# Designing a minibinder against a TIGR02646 family protein

The target is a TIGR02646 family protein from Betaproteobacteria.

Target sequence: MRHVVKKAEPQALRDWKSSNQQSPQNLNYSNLPSDVRNQVRAALLNEQGHLCAYTLRRIRSITDCHIEHIRPQNTNPELDLDYANMAACFPKDGGDKSSGYGAPIKGGQGISLNENFISPHEASTNNRFLYNSKGEVSASDHDVAALGTINILQLCHKQLVELRRTAIEAHGLTIQRSTTRKSKKLKSAAEARRFAREVLQPDSNGQLEPFCVVLAQVALKYADNEEARARRIRSQ

Starting binder sequence: MSEDERELERLRKEIREAINLILALADMAEPKAKLMLRDGDYEKYGEAILLFYGKIVGYAKELRRALREYRRVRRRYRRRRGR

The two are predicted to dock like this:
């Protein structure tokens, strides 16, 4: 997971709420018009670098995600229309919920605000999930909330591990003979550190690299290993 | 539930998983293809695209195998119930 800095509530959502102030029975998520939902999805994707808030998978368009309530509507009805509780997540509305990880698995478990779950809107999120070069995720043994989040979202699911591992391989950060063609070069320590900084920045279209936090952590470990090996060079 | 019914359910899950991985890998490959066309850096992005392509082909072969097995088990199941 990646820390998502929340931006201001979209104008369309604010205007819709204002136009219904005198009819409070209409102020619930199920009554949210589709054009307003689409503008909320667009705003969420923009602040998330077009990645799923939970899995860091690419979301291609506003029609390829749903609006996820971080604190579930059923147990938090007062947050039903709270933009600060909203994120864009995979899958789309009416999409395949059978992946075995992410938002669908969370929705089946019921979560209170005091459960062992880290919101992607918390500033500490980036430092609490640990990734290795195999694409596996862990947390400190003492970080009960991070361990709980991994379990609730099934962030250890074999498909997510495979996707992270593939992303790591595609950036030359775990070099084995993994293609039918030779890889050109391994990264230097300096190249890996620069990559780790750059991969955390959105591109000119506001898009982040899929699994950007995973790649950044693995790149820093790669750089440390390269640097340690270079220092142990036979300098005579 | 019979052994054949359990096997059909397992194969349905396997089929669905292969499809989901193919689509997820395609979503990772598309940005690289766009950057390759924009920047003209065929070596940097081409190797990444070929990696995603190879994994997609691998899961497509697994999907084809699972579909063949599903049809075989389903035919056996229908014969046993159709008596």
């Amino acid at each position: 997971m990646r820390h998502v800095v929340k931006k201001a509530e979209p104008q369309a959502l604010r205007d819709w709420k204002s136009s219904n102030q005198q009819s409070p029975q209409n102020l619930n998520y199920s009554n949210l018009p589709s054009d307003v939902r689409n503008q909320v999805r667009a705003a969420l994707l923009n602040e998330q670098g077009h990645l799923c808030a939970y899995t860091l998978r690419r979301i291609r368009s506003i029609t390829d995600c749903h609006i996820e309530h971080i604190r579930p509507q059923n147990t938090n009805p007062e947050l039903d229309l709270d933009y600060a509780n909203m994120a864009a997540c995979f899958p789309k509305d009416g999409g395949d919920k059978s992946s075995g990880y992410g938002a669908p698995i969370k929705g089946g478990q019921g979560i209170s605000l005091n459960e062992n779950f880290i919101s992607p809107h918390e500033a500490s999120t980036n430092n609490r999930f640990l990734y290795n070069s195999k694409g596996e995720v862990s947390a400190s043994d003492h970080d009960v909330a991070a361990l709980g989040t991994i379990n609730i979202l099934q962030l250890c699911h074999k498909q997510l591990v495979e996707l992270r591992r593939t992303a790591i391989e595609a950036h030359g950060l775990t070099i084995q003979r993994s293609t039918t063609r030779k890889s050109k070069k391994l990264k230097s320590a300096a190249e890996a550190r620069r990559f780790a900084r750059e991969v955390l920045q959105p591109d000119s279209n506001g898009q982040l690299e899929p699994f950007c936090v995973v790649l950044a952590q693995v790149a820093l470990k790669y750089a440390d290993n390269e640097e340690a090996r270079a220092r142990r060079i036979r300098s005579q | 539930m019979s052994e054949d019914e359990r096997e059909l359910e397992r194969l349905r899950k396997e089929i669905r998983e292969a499809i989901n991985l193919i689509l997820a890998l395609a979503d990772m490959a598309e940005p690289k293809a766009k950057l390759m066309l924009r920047d003209g850096d065929y070596e940097k992005y081409g190797e990444a695209i070929l990696l995603f392509y190879g994994k997609i082909v691998g899961y497509a072969k697994e999907l084809r195998r699972a579909l063949r097995e599903y049809r075989r088990v389903r035919r056996r199941y229908r014969r046993r119930r159709g008596r």

Every structure here is a prediction, and every effect on binding is computed from those structures rather than measured.

## The middle of binder helix 1 and the adjoining face of helix 2

The first variant makes the change A24S in helix 1, where the binder's alanine rests against target L163. It is a poorer predicted binder than the starting design, which remains the baseline.

The serine keeps that contact and adds a hydrogen bond to target R57, but hydrogen bonds disappear between binder N20 and target D96, and between the binder's A26 backbone and target R60. The new bond probably does not repay the disturbance to its neighbors.

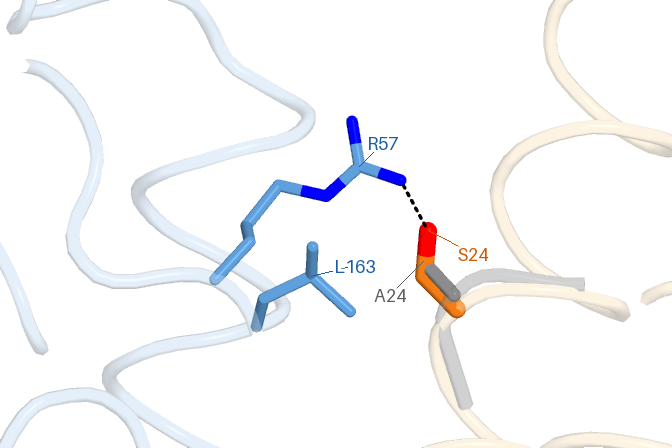
A24S, with the old side chain in gray, the new one in orange, and target R57 and L163 in blue. In every panel, a dashed line is a polar contact in that particular model; some don't hold up in repeat predictions, and the text doesn't count them.

A24S/D27L/E47K combines that serine with changes to binder D27, which forms a salt bridge with target R60, and E47, which grazes target S183 and K184. The result is a much poorer predicted binder.

S24 again bonds to target R57, and K47 hardly reaches the target. L27 still lies against target R60 but cannot pair with its charge, a plausible cost that this combination does not isolate.

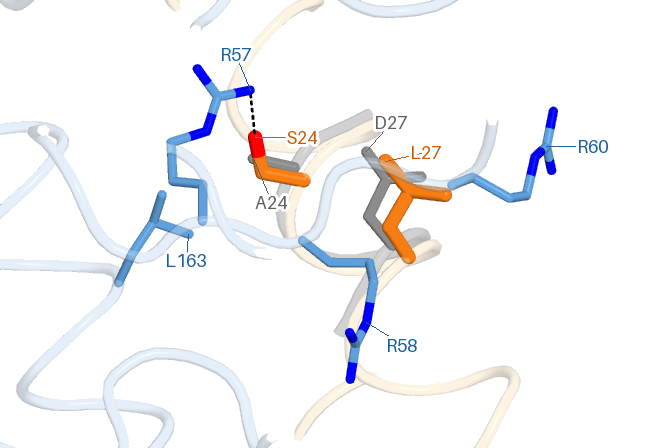
D27L and A24S beside target R57, R58, R60 and L163.

E17Q/F52L/K55M involves both helices. Binder E17 pairs with target K158 and touches Q159, while F52 covers target T166 and A170. Binder K55 forms salt bridges with target E162 and E169 and a hydrogen bond with T166.

This variant is a far poorer predicted binder, and it cannot be placed reliably on the target. Removing charge pairs while shrinking an aromatic side chain may take away too much support at once.

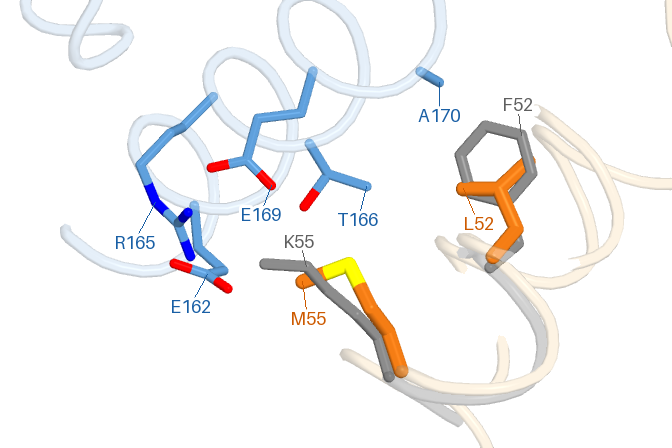
K55M and F52L with target E162, R165, T166, E169 and A170.

L21N replaces a binder leucine nestled against target Q159 and L163. The change makes a poorer predicted binder.

Asparagine only brushes those residues, and the hydrogen bonds from binder R16 to target S98 and from binder K55 to target T166 are lost. A short polar amide seems ill suited to covering the target's nonpolar L163.

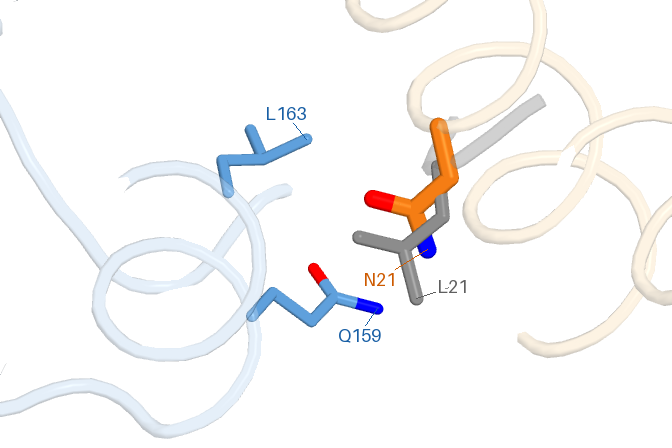
L21N next to target Q159 and L163.

## Around target H171 and the helix leading to it

In K32L, the binder lysine being replaced forms a hydrogen bond with target H171 and a salt bridge with target E209. The variant is a better predicted binder and becomes the baseline.

Leucine gives up both polar interactions and lies against the target's H171 ring. Elsewhere, binder R16 gains a salt bridge with target D96, while binder E17 loses its bridge to target K158. A nonpolar contact may suit this spot because lysine must shed water and lose flexibility to bind, though the distant rearrangements could also contribute.

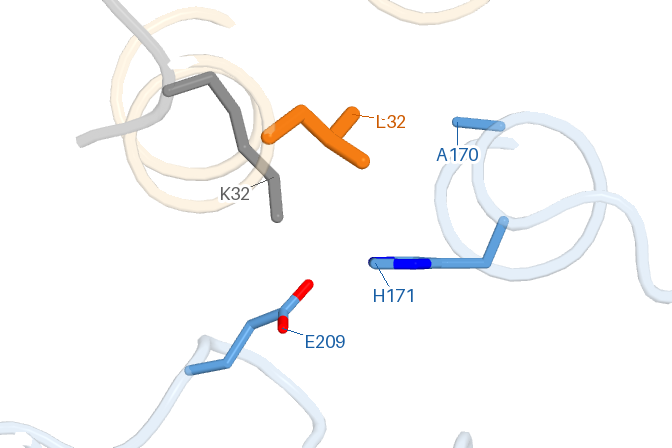
K32L among target A170, H171 and E209.

Next comes A24L/D27I/K55Q. In the baseline, binder A24 touches target L163, D27 meets target R58 and pairs with R60, and K55 pairs with target E162 while leaning on T166. A much poorer predicted binder results, with no dependable placement from which to read contacts.

Crowding at position 24 and the removal of complementary charges are both reasonable explanations.

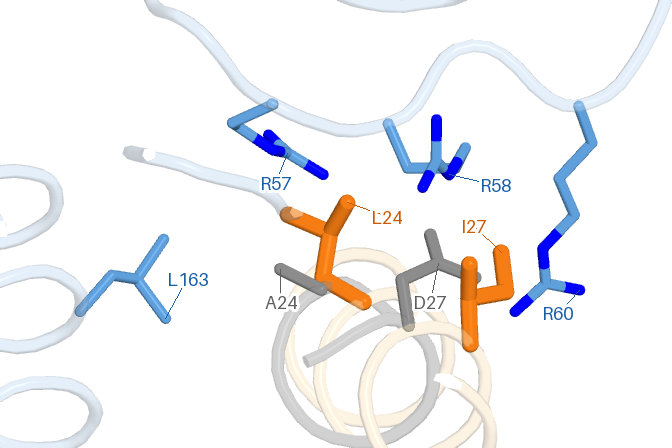
D27I and A24L, laid onto the earlier design's pose, with target R57, R58, R60 and L163.

R38W/K44M/F52R changes binder R38 and K44, which form salt bridges with target E198 and E191 respectively, and F52, which sits over target T166 and A170. This too is a far poorer predicted binder, and its position on the target is uncertain.

Arginine at 52 would bring a charge onto a largely nonpolar patch. That makes it a suspect, although either of the other changes could share the blame.

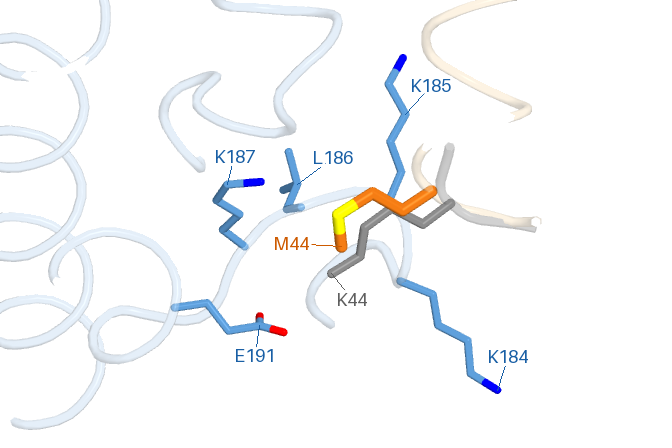
K44M, superimposed on the earlier design's pose, with target K184, K185, L186, K187 and E191.

In L35P/A48S/L51Q, binder L35 starts out skimming target H171, A48 touches target A170, and L51 spans target T166, E169 and A170. The combination is a poorer predicted binder than the baseline.

S48 adds a hydrogen bond to the backbone of target A170, and Q51 bonds to target E169, but the leucine's broad contact is gone. So are the salt bridges of binder R38 and K44. Proline makes no lasting contact and may distort helix 1, since it lacks the backbone NH that helical hydrogen bonding uses.

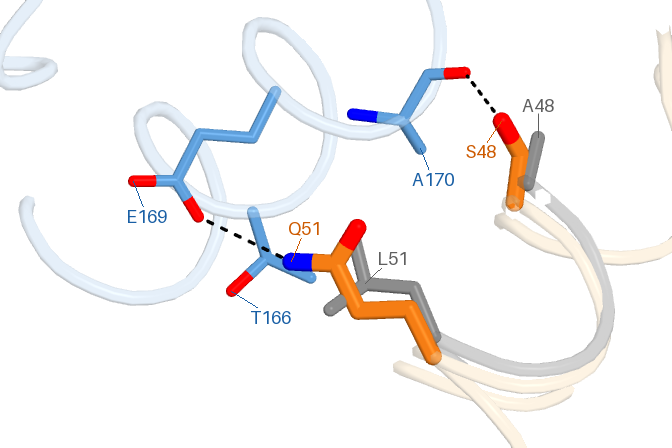
L51Q and A48S facing target T166, E169 and A170.

M28V shortens a binder methionine that reaches into a hydrophobic patch formed by target L163, A167, P210 and F211. Predicted binding is about the same, and the baseline keeps methionine.

Valine holds on to target A167 and F211, while binder L32 gains contact with target A170 and binder R38 loses its salt bridge. The patch apparently accepts a smaller nonpolar side chain.

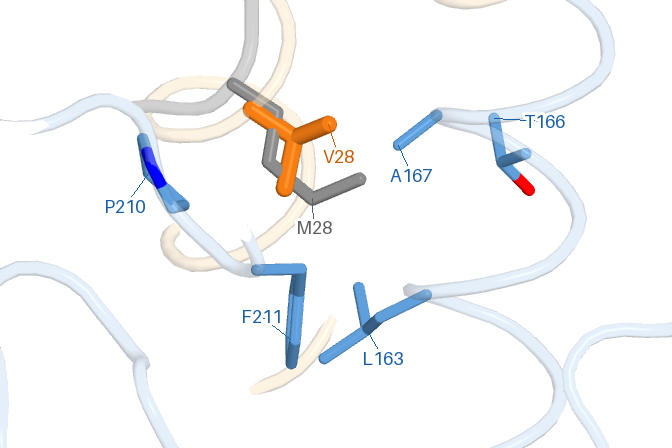
M28V with target L163, T166, A167, P210 and F211.

## The flank of helix 1 and the start of helix 2

K13I/L23E/A48V alters binder K13, which lightly brushes target S98, L23, which has no persistent partner, and A48, which faces target A170. Together they give a much poorer predicted binder.

The changed residues keep essentially the same contacts, yet binder P31, L32 and K34 lose their hold on target E209, H171 and D203 respectively. The bulkier, branched valine might wedge this end of the interface apart, but the local contacts do not settle the cause.

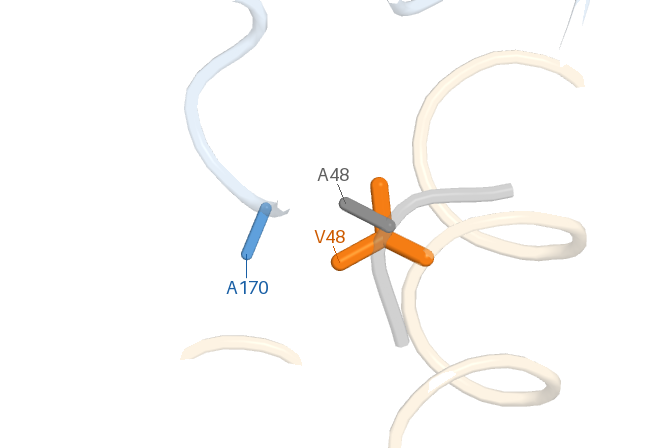
A48V opposite target A170.

With E3D/L23Q/K44F, only one of the original binder residues has a steady partner: K44 forms a salt bridge with target E191. This variant is a better predicted binder, and all three changes enter the baseline.

F44 settles against target H171, G172 and K185. D3 stays clear of the target, and Q23 only grazes target R60. The ring's new contact surface is the likeliest source of the gain, although K44F is not tested alone. As at position 32, a salt-bridging lysine gives way to a hydrophobic residue beside target H171.

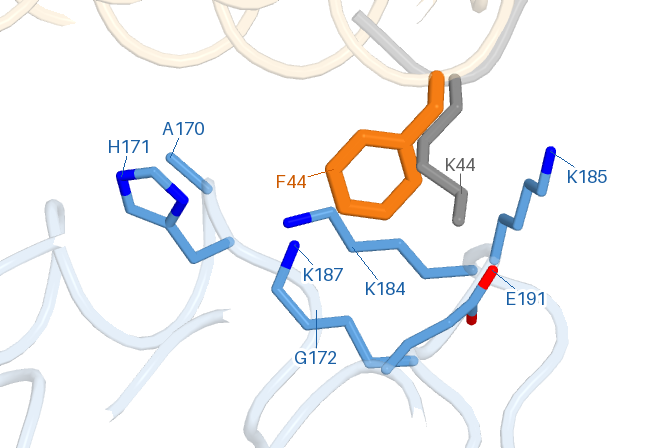
K44F amid target A170, H171, G172, K184, K185, K187 and E191.

## The face toward target D96, L163 and A170

R16F/L21M/L25H runs along helix 1. Binder R16 pairs with target D96 and hydrogen-bonds to S98, L21 touches target Q159 and L163, and L25 also meets target L163. The outcome is a better predicted binder, which takes over as the baseline.

F16 stays against target D96 without the polar bonds. M21 extends its contacts to target E162, and H25 reaches target T166 as well as L163. Binder E17 and Y59 also settle against target Q159 and E162 respectively. Fuller coverage of the target helix may explain the gain, but no single change can be credited.

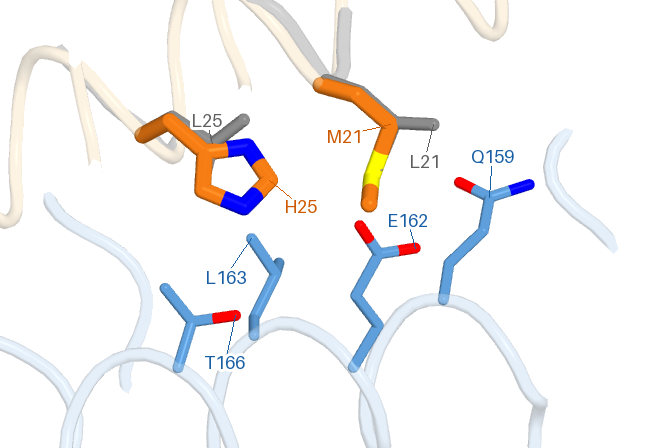
L21M and L25H along target Q159, E162, L163 and T166.

F16K/M28F/A48W replaces binder F16 beside target D96, M28 against target L163, P210 and F211, and A48 against target A170. It proves a far poorer predicted binder.

Locally, the contacts look richer: K16 pairs with target D96, F28 adds target A167, and W48 adds target E169 and K184. However, binder E17 leaves target Q159, and binder L51 leaves target T166. The large rings may prop the helices away from their best fit, consistent with the earlier variant containing A48V.

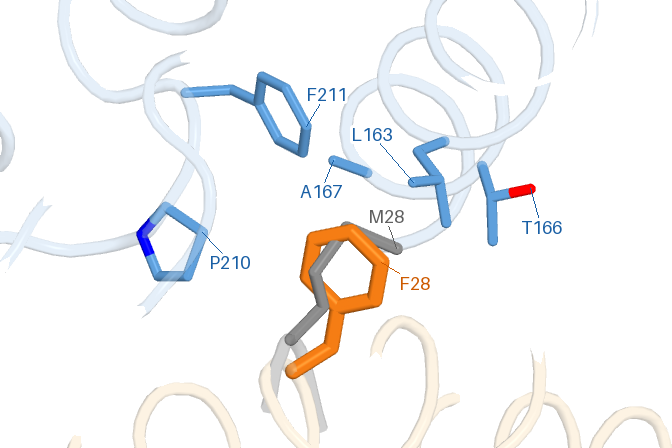
M28F surrounded by target L163, T166, A167, P210 and F211.

In F16R/M21N/L32I, the starting contacts are binder F16 with target D96, M21 with target Q159, E162 and L163, and L32 with target H171. Compared with the baseline, this is a poorer predicted binder.

R16 merely skims target S98, N21 makes just a hydrogen bond to target Q159, and I32 has no stable contact. Polar interactions appear elsewhere, including a salt bridge from binder D27 to target R57, but they seem not to compensate for the lost nonpolar contact. This agrees with the result for L21N alone.

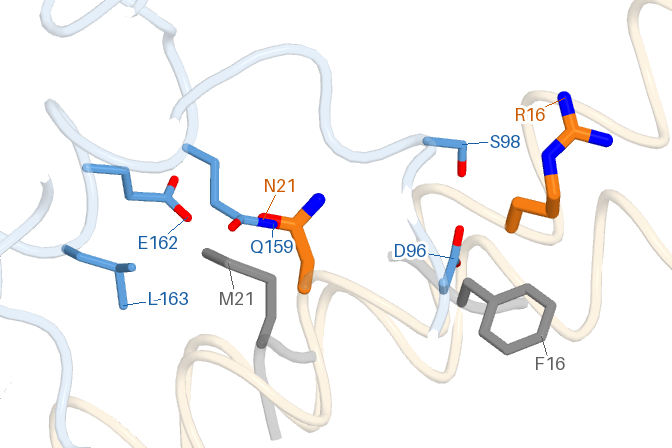
M21N and F16R with target D96, S98, Q159, E162 and L163.

## The rim and its neighbors in the core

Q23E puts a negative charge on a binder position whose glutamine only just reaches target R60. The variant is a comparable predicted binder, so Q23 stays.

Glutamate finds no steady partner despite the nearby arginine. Position 23 appears tolerant, which suggests that L23E is not the main problem in K13I/L23E/A48V.

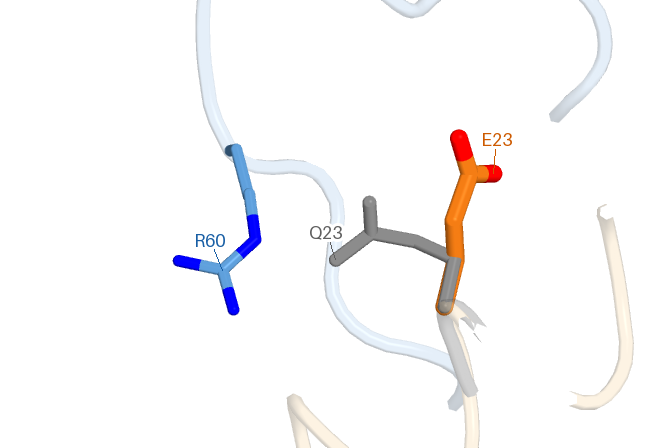
Q23E near target R60.

K34R/E47K/A48G changes binder K34, paired with target D203, E47, resting on target S183, and A48, touching target A170. Predicted binding hardly moves, and the baseline is retained.

R34 and K47 have no lasting contacts, and G48 scarcely meets target A170. Meanwhile binder L32, F44 and F52 gain contacts with target A170, L186 and A167 respectively. These gains may offset the losses, or the rim interactions may simply contribute little.

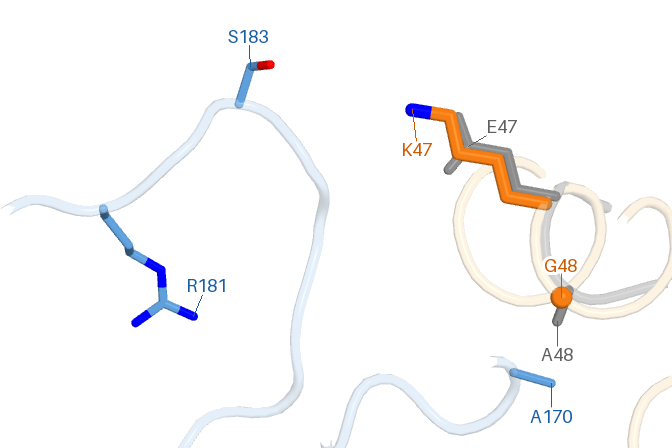
E47K and A48G with target A170, R181 and S183.

M21N/H25Y/E47Y acts on binder M21, which spans target Q159, E162 and L163, H25, which meets target L163 and T166, and E47, beside target S183. The variant is a much poorer predicted binder and is not carried forward.

Both tyrosines keep their predecessors' partners, but N21 retains only a glancing contact with target Q159. Binder L32 and Y59 no longer lie against target H171 and E162 respectively. Asparagine at 21 is again a likely liability, and the tyrosines' bulk may add to the cost.

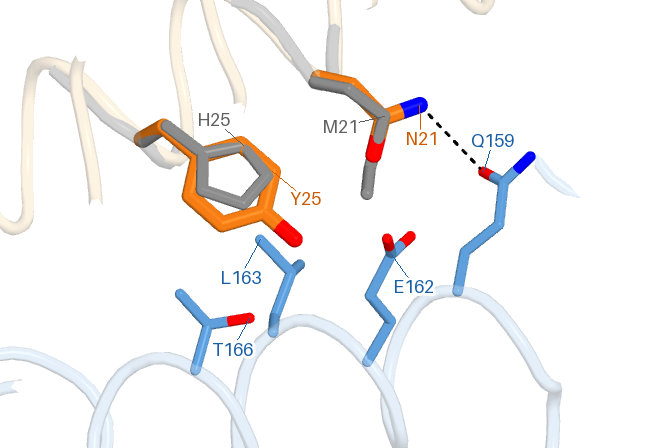
H25Y and M21N alongside target Q159, E162, L163 and T166.

## The whole interface

The best design overall carries E3D/R16F/L21M/L23Q/L25H/K32L/K44F. It is a far better predicted binder than the starting design, and its interface is modelled with confidence.

Final binder sequence: MSDDERELERLRKEIFEAINMIQAHADMAEPLAKLMLRDGDYEFYGEAILLFYGKIVGYAKELRRALREYRRVRRRYRRRRGR

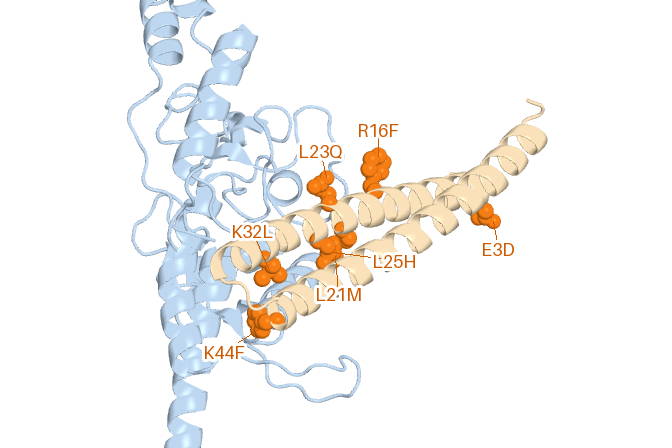
The final complex, with the target in pale blue, the binder in pale orange, and side chains that differ from the start as orange spheres.

The predictions favor a close, largely nonpolar fit along the target helix from Q159 to H171. Binder positions 21, 24, 25 and 28 surround target L163, while 48, 51 and 52 cover the stretch from target T166 to A170. Leucine or methionine suits 21, alanine suits 24, leucine or histidine fits 25, and methionine or valine serves at 28. The best designs keep L51 and F52, with a small residue at 48, though the evidence there comes from combined changes. Near target H171, the predictions prefer leucine at 32 and probably phenylalanine at 44 to the original lysines.

Around this core, the favored designs retain an acid at binder position 27 for target R60 and a base at 55 for target E162. Positions 23, 34 and 47 look more forgiving.

The predictions argue against asparagine at 21 and serine at 24 and, less directly, against added bulk at 24 or 48, a charge at 52, and proline within helix 1. They also discourage trading a broad nonpolar contact in the core for a new hydrogen bond.